Biochemist: The target is phosphopantetheine adenylyltransferase: MTTRVIYPGTFDPITNGHLDLIERAAAMFDHVVVGIAASPSKKPLFDLPERVALTQAITKHLPNVEIVGFSGLLVDFAKESNANILVRGLRAVSDFEYEFQLANMNRRLMPELETVFLTPSEENSFISSTIVKEVALHKGDVSQFVDLRITGALNAKLHTK

The starting nanobody, numbered sequentially like the target, is: QVQLVESGGGLVQPGGSLRLSCAASRSISGVTYVGWYRQAPGKERESVASHLTLFSINYADSVKGRFTISRDNAKNTVYLQMNSLKPEDTAVYYCTTYDPREEELSWGQGTQVTVSS

Predicted starting complex, target first:
Amino acid sequence: MTTRVIYPGTFDPITNGHLDLIERAAAMFDHVVVGIAASPSKKPLFDLPERVALTQAITKHLPNVEIVGFSGLLVDFAKESNANILVRGLRAVSDFEYEFQLANMNRRLMPELETVFLTPSEENSFISSTIVKEVALHKGDVSQFVDLRITGALNAKLHTK
Amino acid sequence: QVQLVESGGGLVQPGGSLRLSCAASRSISGVTYVGWYRQAPGKERESVASHLTLFSINYADSVKGRFTISRDNAKNTVYLQMNSLKPEDTAVYYCTTYDPREEELSWGQGTQVTVSS
């Protein structure tokens, strides 16, 4: 039997920290669904189709990775995806309490859903979409933190016209 | 939230040196990104030097080999050492920091550096 896992997030935009976790999950599981949440309340910089397209481009080298946009409850998306394993990143001890509570809540909504935590490399644990967007907004160099295609997309969104 | 205050600017002759200091109102031990940006009259703000923890320090090409960013967590201070100053380095220099518990960069008010003979 094949294992299918979901790695959910906003990916606004995808960073080297996200890619690290996607690559780790792709090495461990048969099939990885990267679930890109619409997240309208977060007012993302890139709309959902843009985030899906950028993430697809960045992950093309991973044949067992699929990128899917979704809205609504994560557990409903997991059912639709025929996945009962949720992958989350754990970057710091301060994240653990929140992620543990979230995992317990998801299990109450979908008892067959298990949550697995993966950790990025130490350096990649310092990258977030927030710092990337903030630095790019002020024309700082983000080339160490994201793929070159993401650097181009940020410049186009923030600094052209 | 955190307040940043730059100091150490001033008037200096070409070829001279200055050391900018950026004092934080609270501990910077949790800060993962530090940077110095500058804005010359009539120009947009640009990155001069920046450092995300465990990554390489990034310098603008125009300042490589002349400027050095550093930090002293015990003194809650970020520094920019500026050597071999040129007239084109004339600008207001801004310190910035990022603490992952906040959702945006913190900025100082800036310090003027003028390089003129």

Structural biologist: All structures and binding changes here are computed predictions, not laboratory measurements.

Biochemist: What does Ser56Asp/Tyr98Arg do to the nanobody?

Structural biologist: It is predicted to bind far more weakly. Originally, Ser56 in CDR2 makes a backbone hydrogen bond with target Gln144, and Tyr98 in CDR3 rests against target Thr130 and Ile131. The mutant has no reliable placement. Either new charge could be unwelcome, but their effects can't be separated.

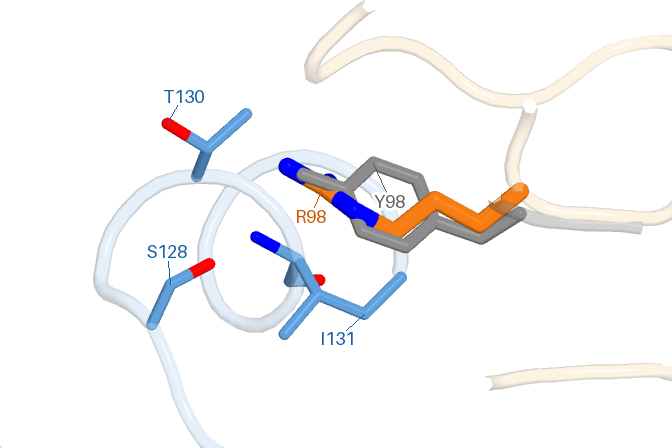
Tyr98Arg overlaid on the earlier pose near target Thr130 and Ile131, with the old side chain gray, the new one orange and target residues blue. Each close-up shows one of several predicted models, with close polar atoms joined by dashes; some don't hold up in repeat predictions, and the text doesn't count them.

Biochemist: What about Thr32Tyr/Leu52Lys?

Structural biologist: This pair underperforms badly in silico. Both original residues touch target Phe126, and Leu52 also reaches Phe145. The mutant's position is uncertain; a charge beside those rings, extra bulk at 32, or both may be responsible.

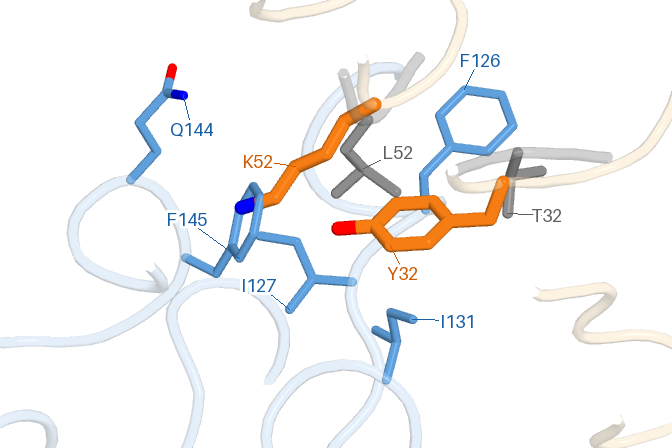
Thr32Tyr/Leu52Lys superimposed on the earlier pose, beside target Phe126 and Phe145.

Biochemist: How does Tyr98Phe/Leu105Val fare?

Structural biologist: It is predicted to diminish binding greatly, and no dependable pose emerges. Binder Leu105 normally lies against target Glu134 and makes a backbone hydrogen bond with it. Shorter, beta-branched valine might disturb that, though this pair alone can't exclude the lost hydroxyl at 98.

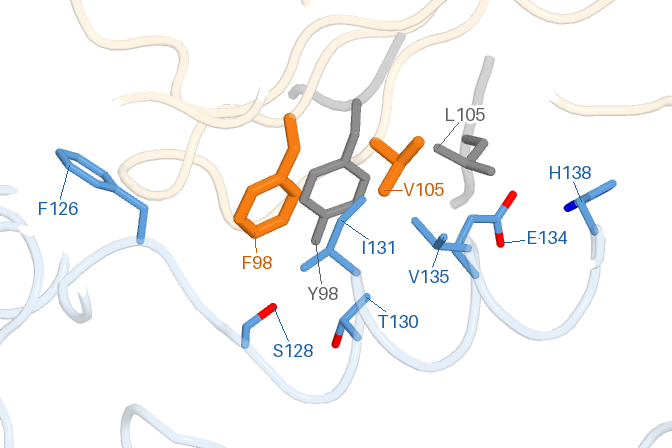
Tyr98Phe/Leu105Val with target Thr130, Ile131 and Glu134.

Biochemist: And Thr53Leu/Leu105Asn?

Structural biologist: Much weaker binding is predicted. Thr53, which touches target Phe126, becomes larger, while Leu105, against target Glu134, becomes polar. Without a trustworthy pose, I can't say which matters more.

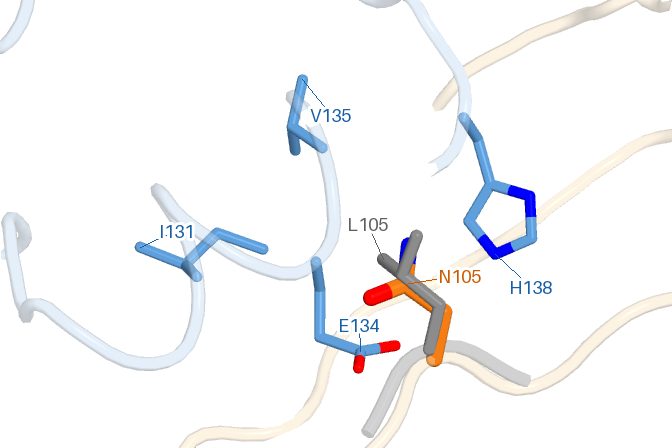
Leu105Asn laid over the earlier pose, near target Glu134 and His138.

Biochemist: What happens with Tyr33Phe?

Structural biologist: It is predicted to be strongly deleterious. The CDR1 ring still meets target Ile131 and Val135, but binder Tyr37 loses target Gly140, and binder Leu105 loses its backbone hydrogen bond with Glu134. The hydroxyl may help seat the nanobody indirectly.

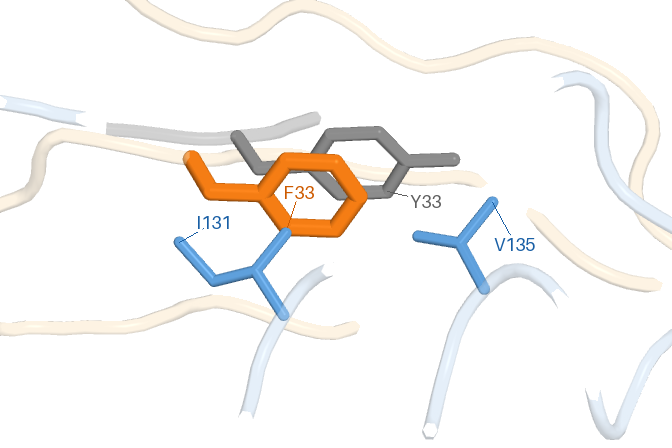
Tyr33Phe beside target Ile131 and Val135.

Biochemist: What does adding a hydroxyl through Phe55Tyr do?

Structural biologist: The mutant is predicted to bind more weakly. This CDR2 residue keeps its contacts with target Glu123, Ile127, Gln144 and Phe145, and adds a hydrogen bond to Asn124. Perhaps fitting a polar group into this partly hydrophobic site costs more than the bond returns.

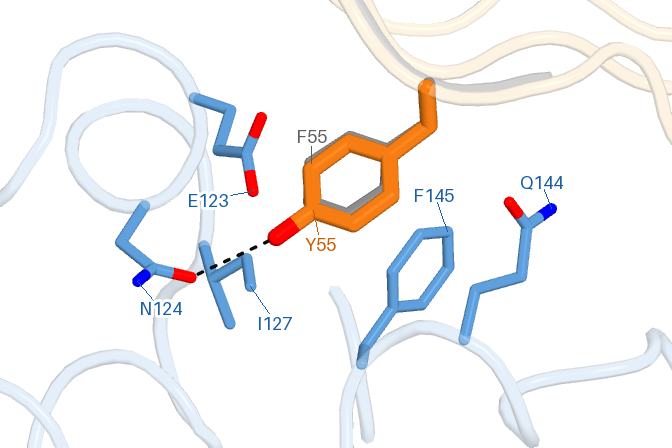
Phe55Tyr among target Glu123, Asn124, Ile127, Gln144 and Phe145.

Biochemist: How about Tyr98Ile?

Structural biologist: It underperforms severely in silico. Tyrosine lies against target Thr130 and Ile131, whereas the isoleucine mutant can't be placed with confidence. A branched side chain probably can't replace the ring's reach and flat face along this helix.

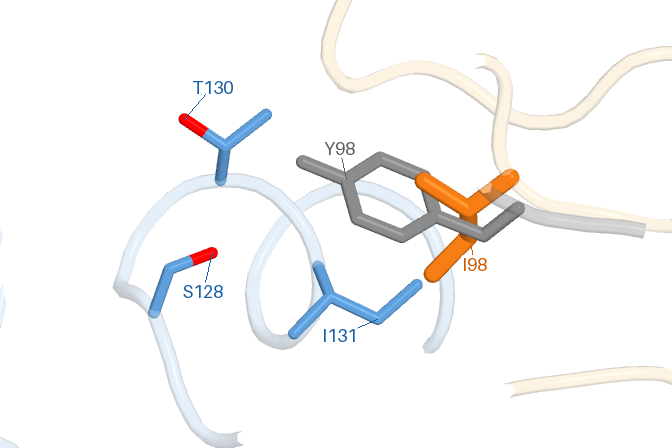
Tyr98Ile overlaid on the earlier pose, with target Ser128, Thr130 and Ile131.

Biochemist: And Tyr98Phe alone?

Structural biologist: That is predicted to be neutral, so the starting sequence remains the working design. Phenylalanine preserves the contacts with target Thr130 and Ile131, suggesting that the ring matters and the hydroxyl is dispensable. It also points to Leu105Val as the likely liability in the earlier pair.

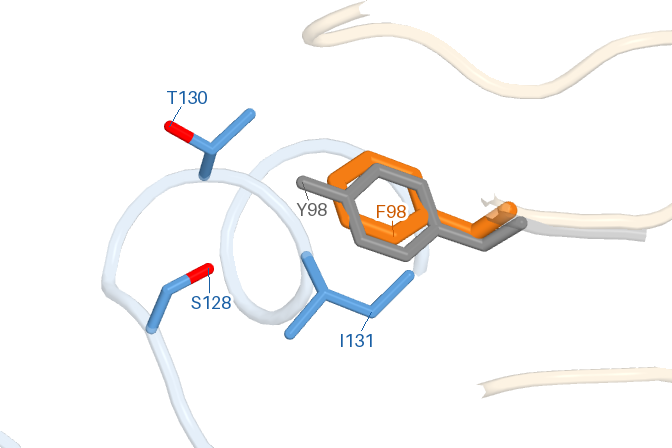
Tyr98Phe next to target Ser128, Thr130 and Ile131.

Biochemist: What comes of Leu52Ile?

Structural biologist: Predicted binding falls sharply. Leucine sits against target Phe126 and Phe145, but its isomer yields no convincing pose. Since size and hydrophobicity hardly change, I infer that this site is sensitive to where the side chain branches.

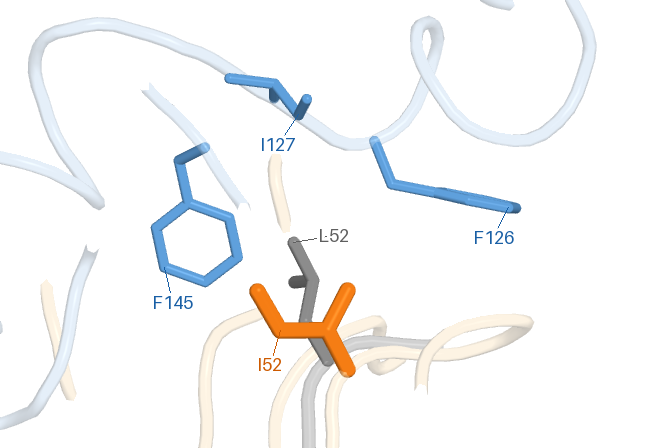
Leu52Ile with target Phe126, Ile127 and Phe145.

Biochemist: What is the effect of Leu54Arg?

Structural biologist: It is predicted to be highly deleterious. Like leucine, arginine touches target Glu122, Glu123 and Phe126, and it adds a salt bridge to Glu122. However, binder Leu105 loses its backbone hydrogen bond with target Glu134. The charge pair may not repay that loss or replace leucine's hydrophobic cover of Phe126.

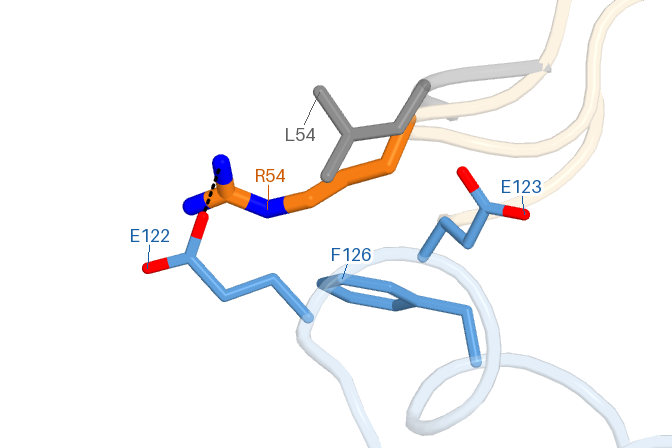
Leu54Arg beside target Glu122, Glu123 and Phe126.

Biochemist: And its neighbour, Thr53His?

Structural biologist: This mutant is predicted to bind much more weakly. Threonine and histidine both lean on target Phe126, so the contacts don't explain the drop.

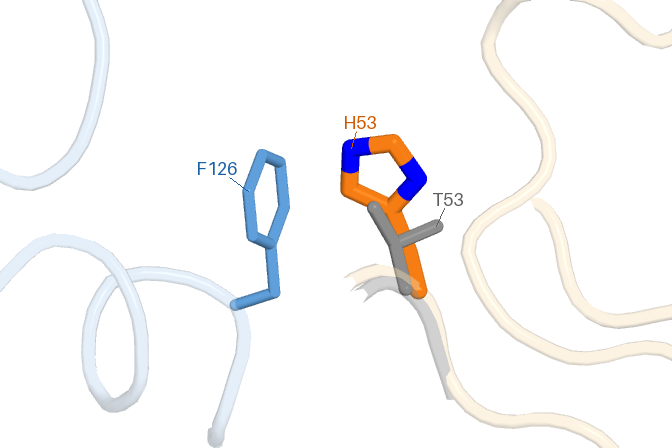
Thr53His next to target Phe126.

Biochemist: How does Glu103Ser/Glu104Met compare?

Structural biologist: It is predicted to boost binding and becomes the working design. In CDR3, position 103 only grazes target Thr130 and Glu134 before and after, while Met104 settles against Glu134, which Glu104 merely brushes. Less negative charge near that glutamate and better packing could both help, but neither mutation can be credited alone.

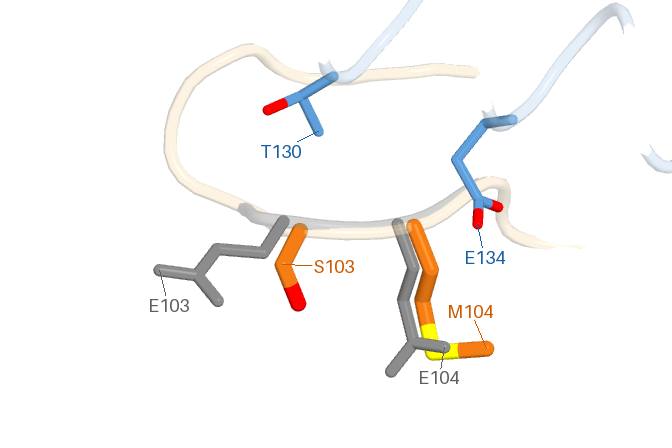
Glu103Ser/Glu104Met with target Thr130 and Glu134.

Biochemist: On that background, what does Phe55Gly do?

Structural biologist: It greatly underperforms the working design in silico. The ring's contacts with target Glu123, Ile127, Gln144 and Phe145 dwindle to a faint touch on Glu123. Binder Leu54, Ser56 and Asn58 also lose contacts. Binder Tyr33 and Leu52 newly reach target Phe145 and Ile127, respectively, but apparently can't compensate for the emptied site.

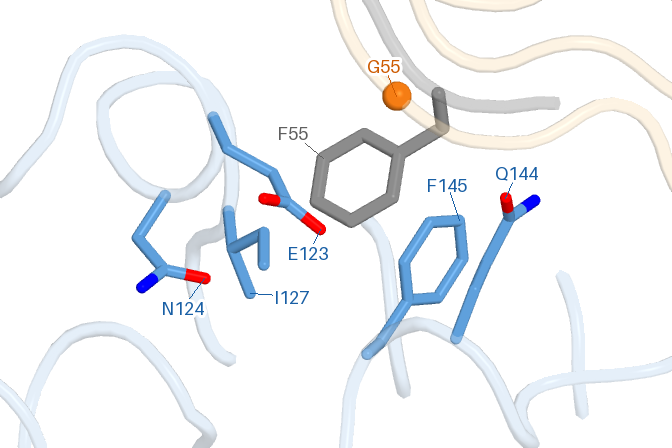
Phe55Gly amid target Glu123, Ile127, Gln144 and Phe145.

Biochemist: What about Leu52Phe?

Structural biologist: A large loss of binding is predicted, with no reliable pose. The ring may be too bulky for leucine's place against target Phe126 and Phe145. Together with isoleucine, this suggests that shape matters here beyond hydrophobicity.

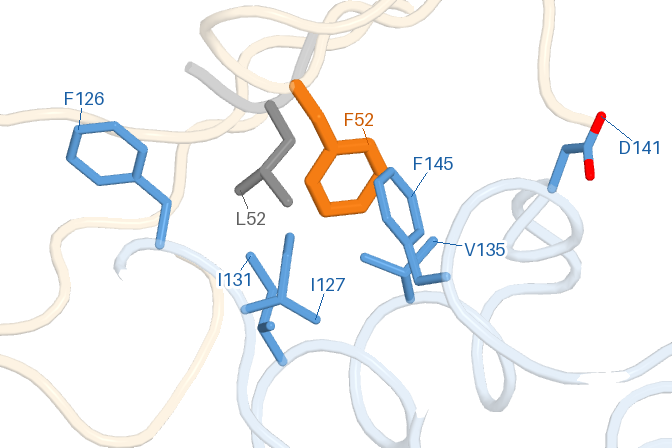
Leu52Phe near target Phe126, Ile127 and Phe145.

Biochemist: And Phe55Leu?

Structural biologist: This mutant is predicted to bind more tightly, so Leu55 joins Ser103 and Met104 in the working design. Leucine retains the contacts with target Glu123, Ile127, Gln144 and Phe145, and binder Leu52 now reaches Ile127. A smaller hydrophobic side chain may let the loop nestle closer while still filling the space that glycine leaves empty.

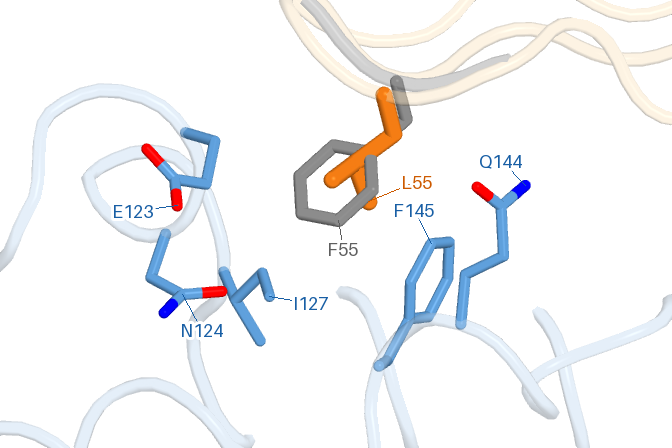
Phe55Leu among target Glu123, Ile127, Gln144 and Phe145.

Biochemist: What happens with Leu54Val/Leu55Ser?

Structural biologist: The pair is predicted to diminish binding severely. Where the leucines cover a broad patch, Val54 just skims target Glu122 and Ser55 holds no consistent contact. Binder Leu52 also leaves target Phe126, Ser56 loses its bond with Gln144, and Asn58 stops resting on Asp141. CDR2 seems to need hydrophobic bulk here, though each mutation's share is unclear.

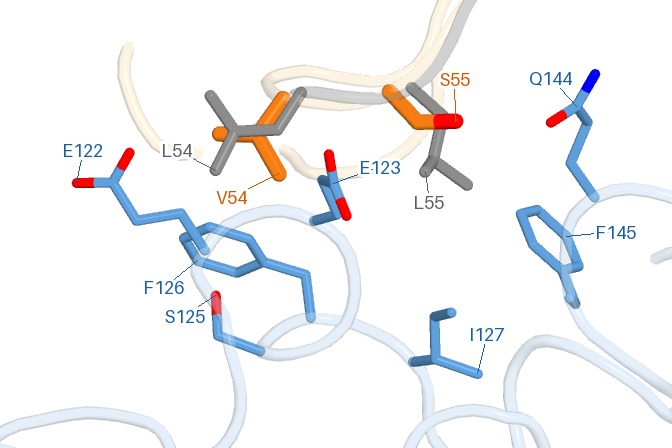
Leu54Val/Leu55Ser with target Glu122, Glu123, Phe126, Ile127 and Phe145.

Biochemist: How does Thr32Ile/Tyr98Phe do?

Structural biologist: Predicted binding is essentially unchanged, and the pair isn't carried forward. Ile32 meets target Phe126 as threonine does, plausibly because both are compact and beta-branched. Phe98 again preserves the ring against target Thr130 and Ile131.

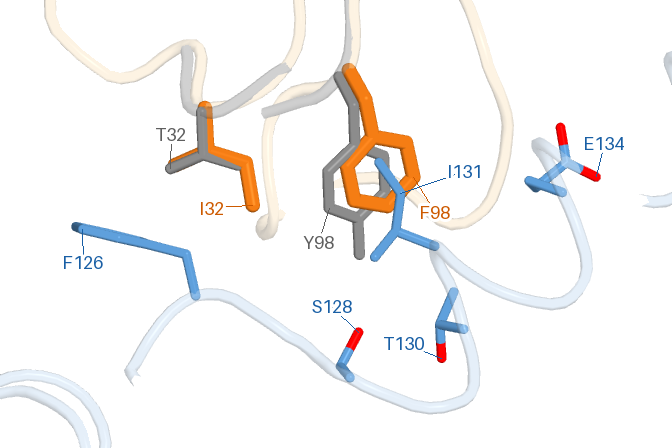
Thr32Ile/Tyr98Phe beside target Phe126, Thr130 and Ile131.

Biochemist: What does Asn58Asp do?

Structural biologist: It is predicted to be strongly deleterious. Binder Asn58 lies against target Asp141 and hydrogen-bonds to it, whereas Asp58 keeps no stable contact. The nanobody shifts, and its Tyr37 loses target His138. Replacing the amide probably turns a hydrogen bond into repulsion between carboxylates.

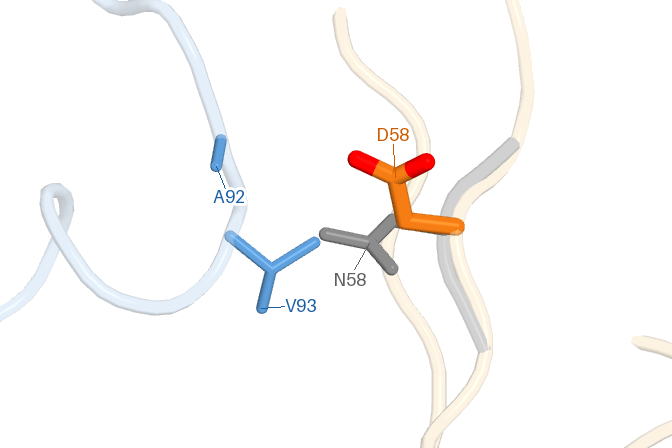
Asn58Asp, with the earlier binder overlaid on the new pose near target Ala92 and Val93.

Biochemist: Which design comes out best overall?

Structural biologist: The Phe55Leu/Glu103Ser/Glu104Met mutant, which outperforms the start in silico and has a confidently predicted interface: QVQLVESGGGLVQPGGSLRLSCAASRSISGVTYVGWYRQAPGKERESVASHLTLLSINYADSVKGRFTISRDNAKNTVYLQMNSLKPEDTAVYYCTTYDPRESMLSWGQGTQVTVSS

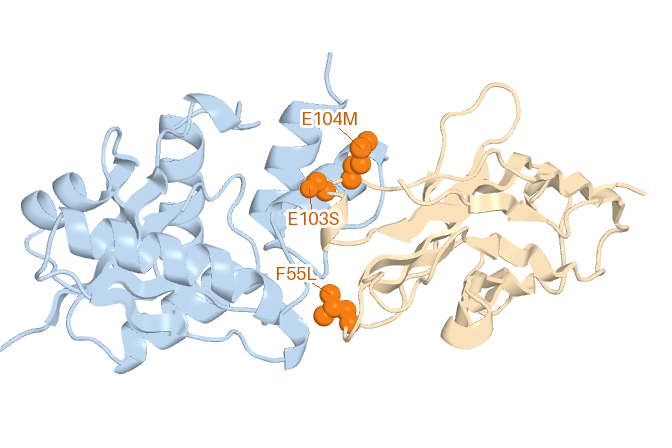
The whole final complex, with the target pale blue, the binder pale orange and the Phe55Leu/Glu103Ser/Glu104Met side chains as orange spheres.

Biochemist: So what does this target want from a binder?

Structural biologist: The predictions favor closely fitted hydrophobic side chains on and around target Phe126, Ile127 and Phe145: leucines at binder positions 52, 54 and 55, supported by Thr53 and by threonine or isoleucine at 32. Along the target helix from Thr130 to His138, they favor binder Tyr33 with its hydroxyl, an aromatic ring at 98, Leu105, and the uncharged Ser103/Met104 pair near target Glu134.

Binder Asn58 supplies an amide for target Asp141, and Ser56 a backbone hydrogen bond with Gln144. In the framework, Tyr37 and Trp107 meet target His138 and Glu44 pairs with target Lys139, though no mutant tests them.

The predictions argue against acidic residues facing target Asp141 or Glu134, reshaping binder Leu52, histidine at 53, arginine at 54, and either emptying position 55 or enlarging it to tyrosine. An added hydrogen bond or salt bridge does not by itself mean tighter predicted binding.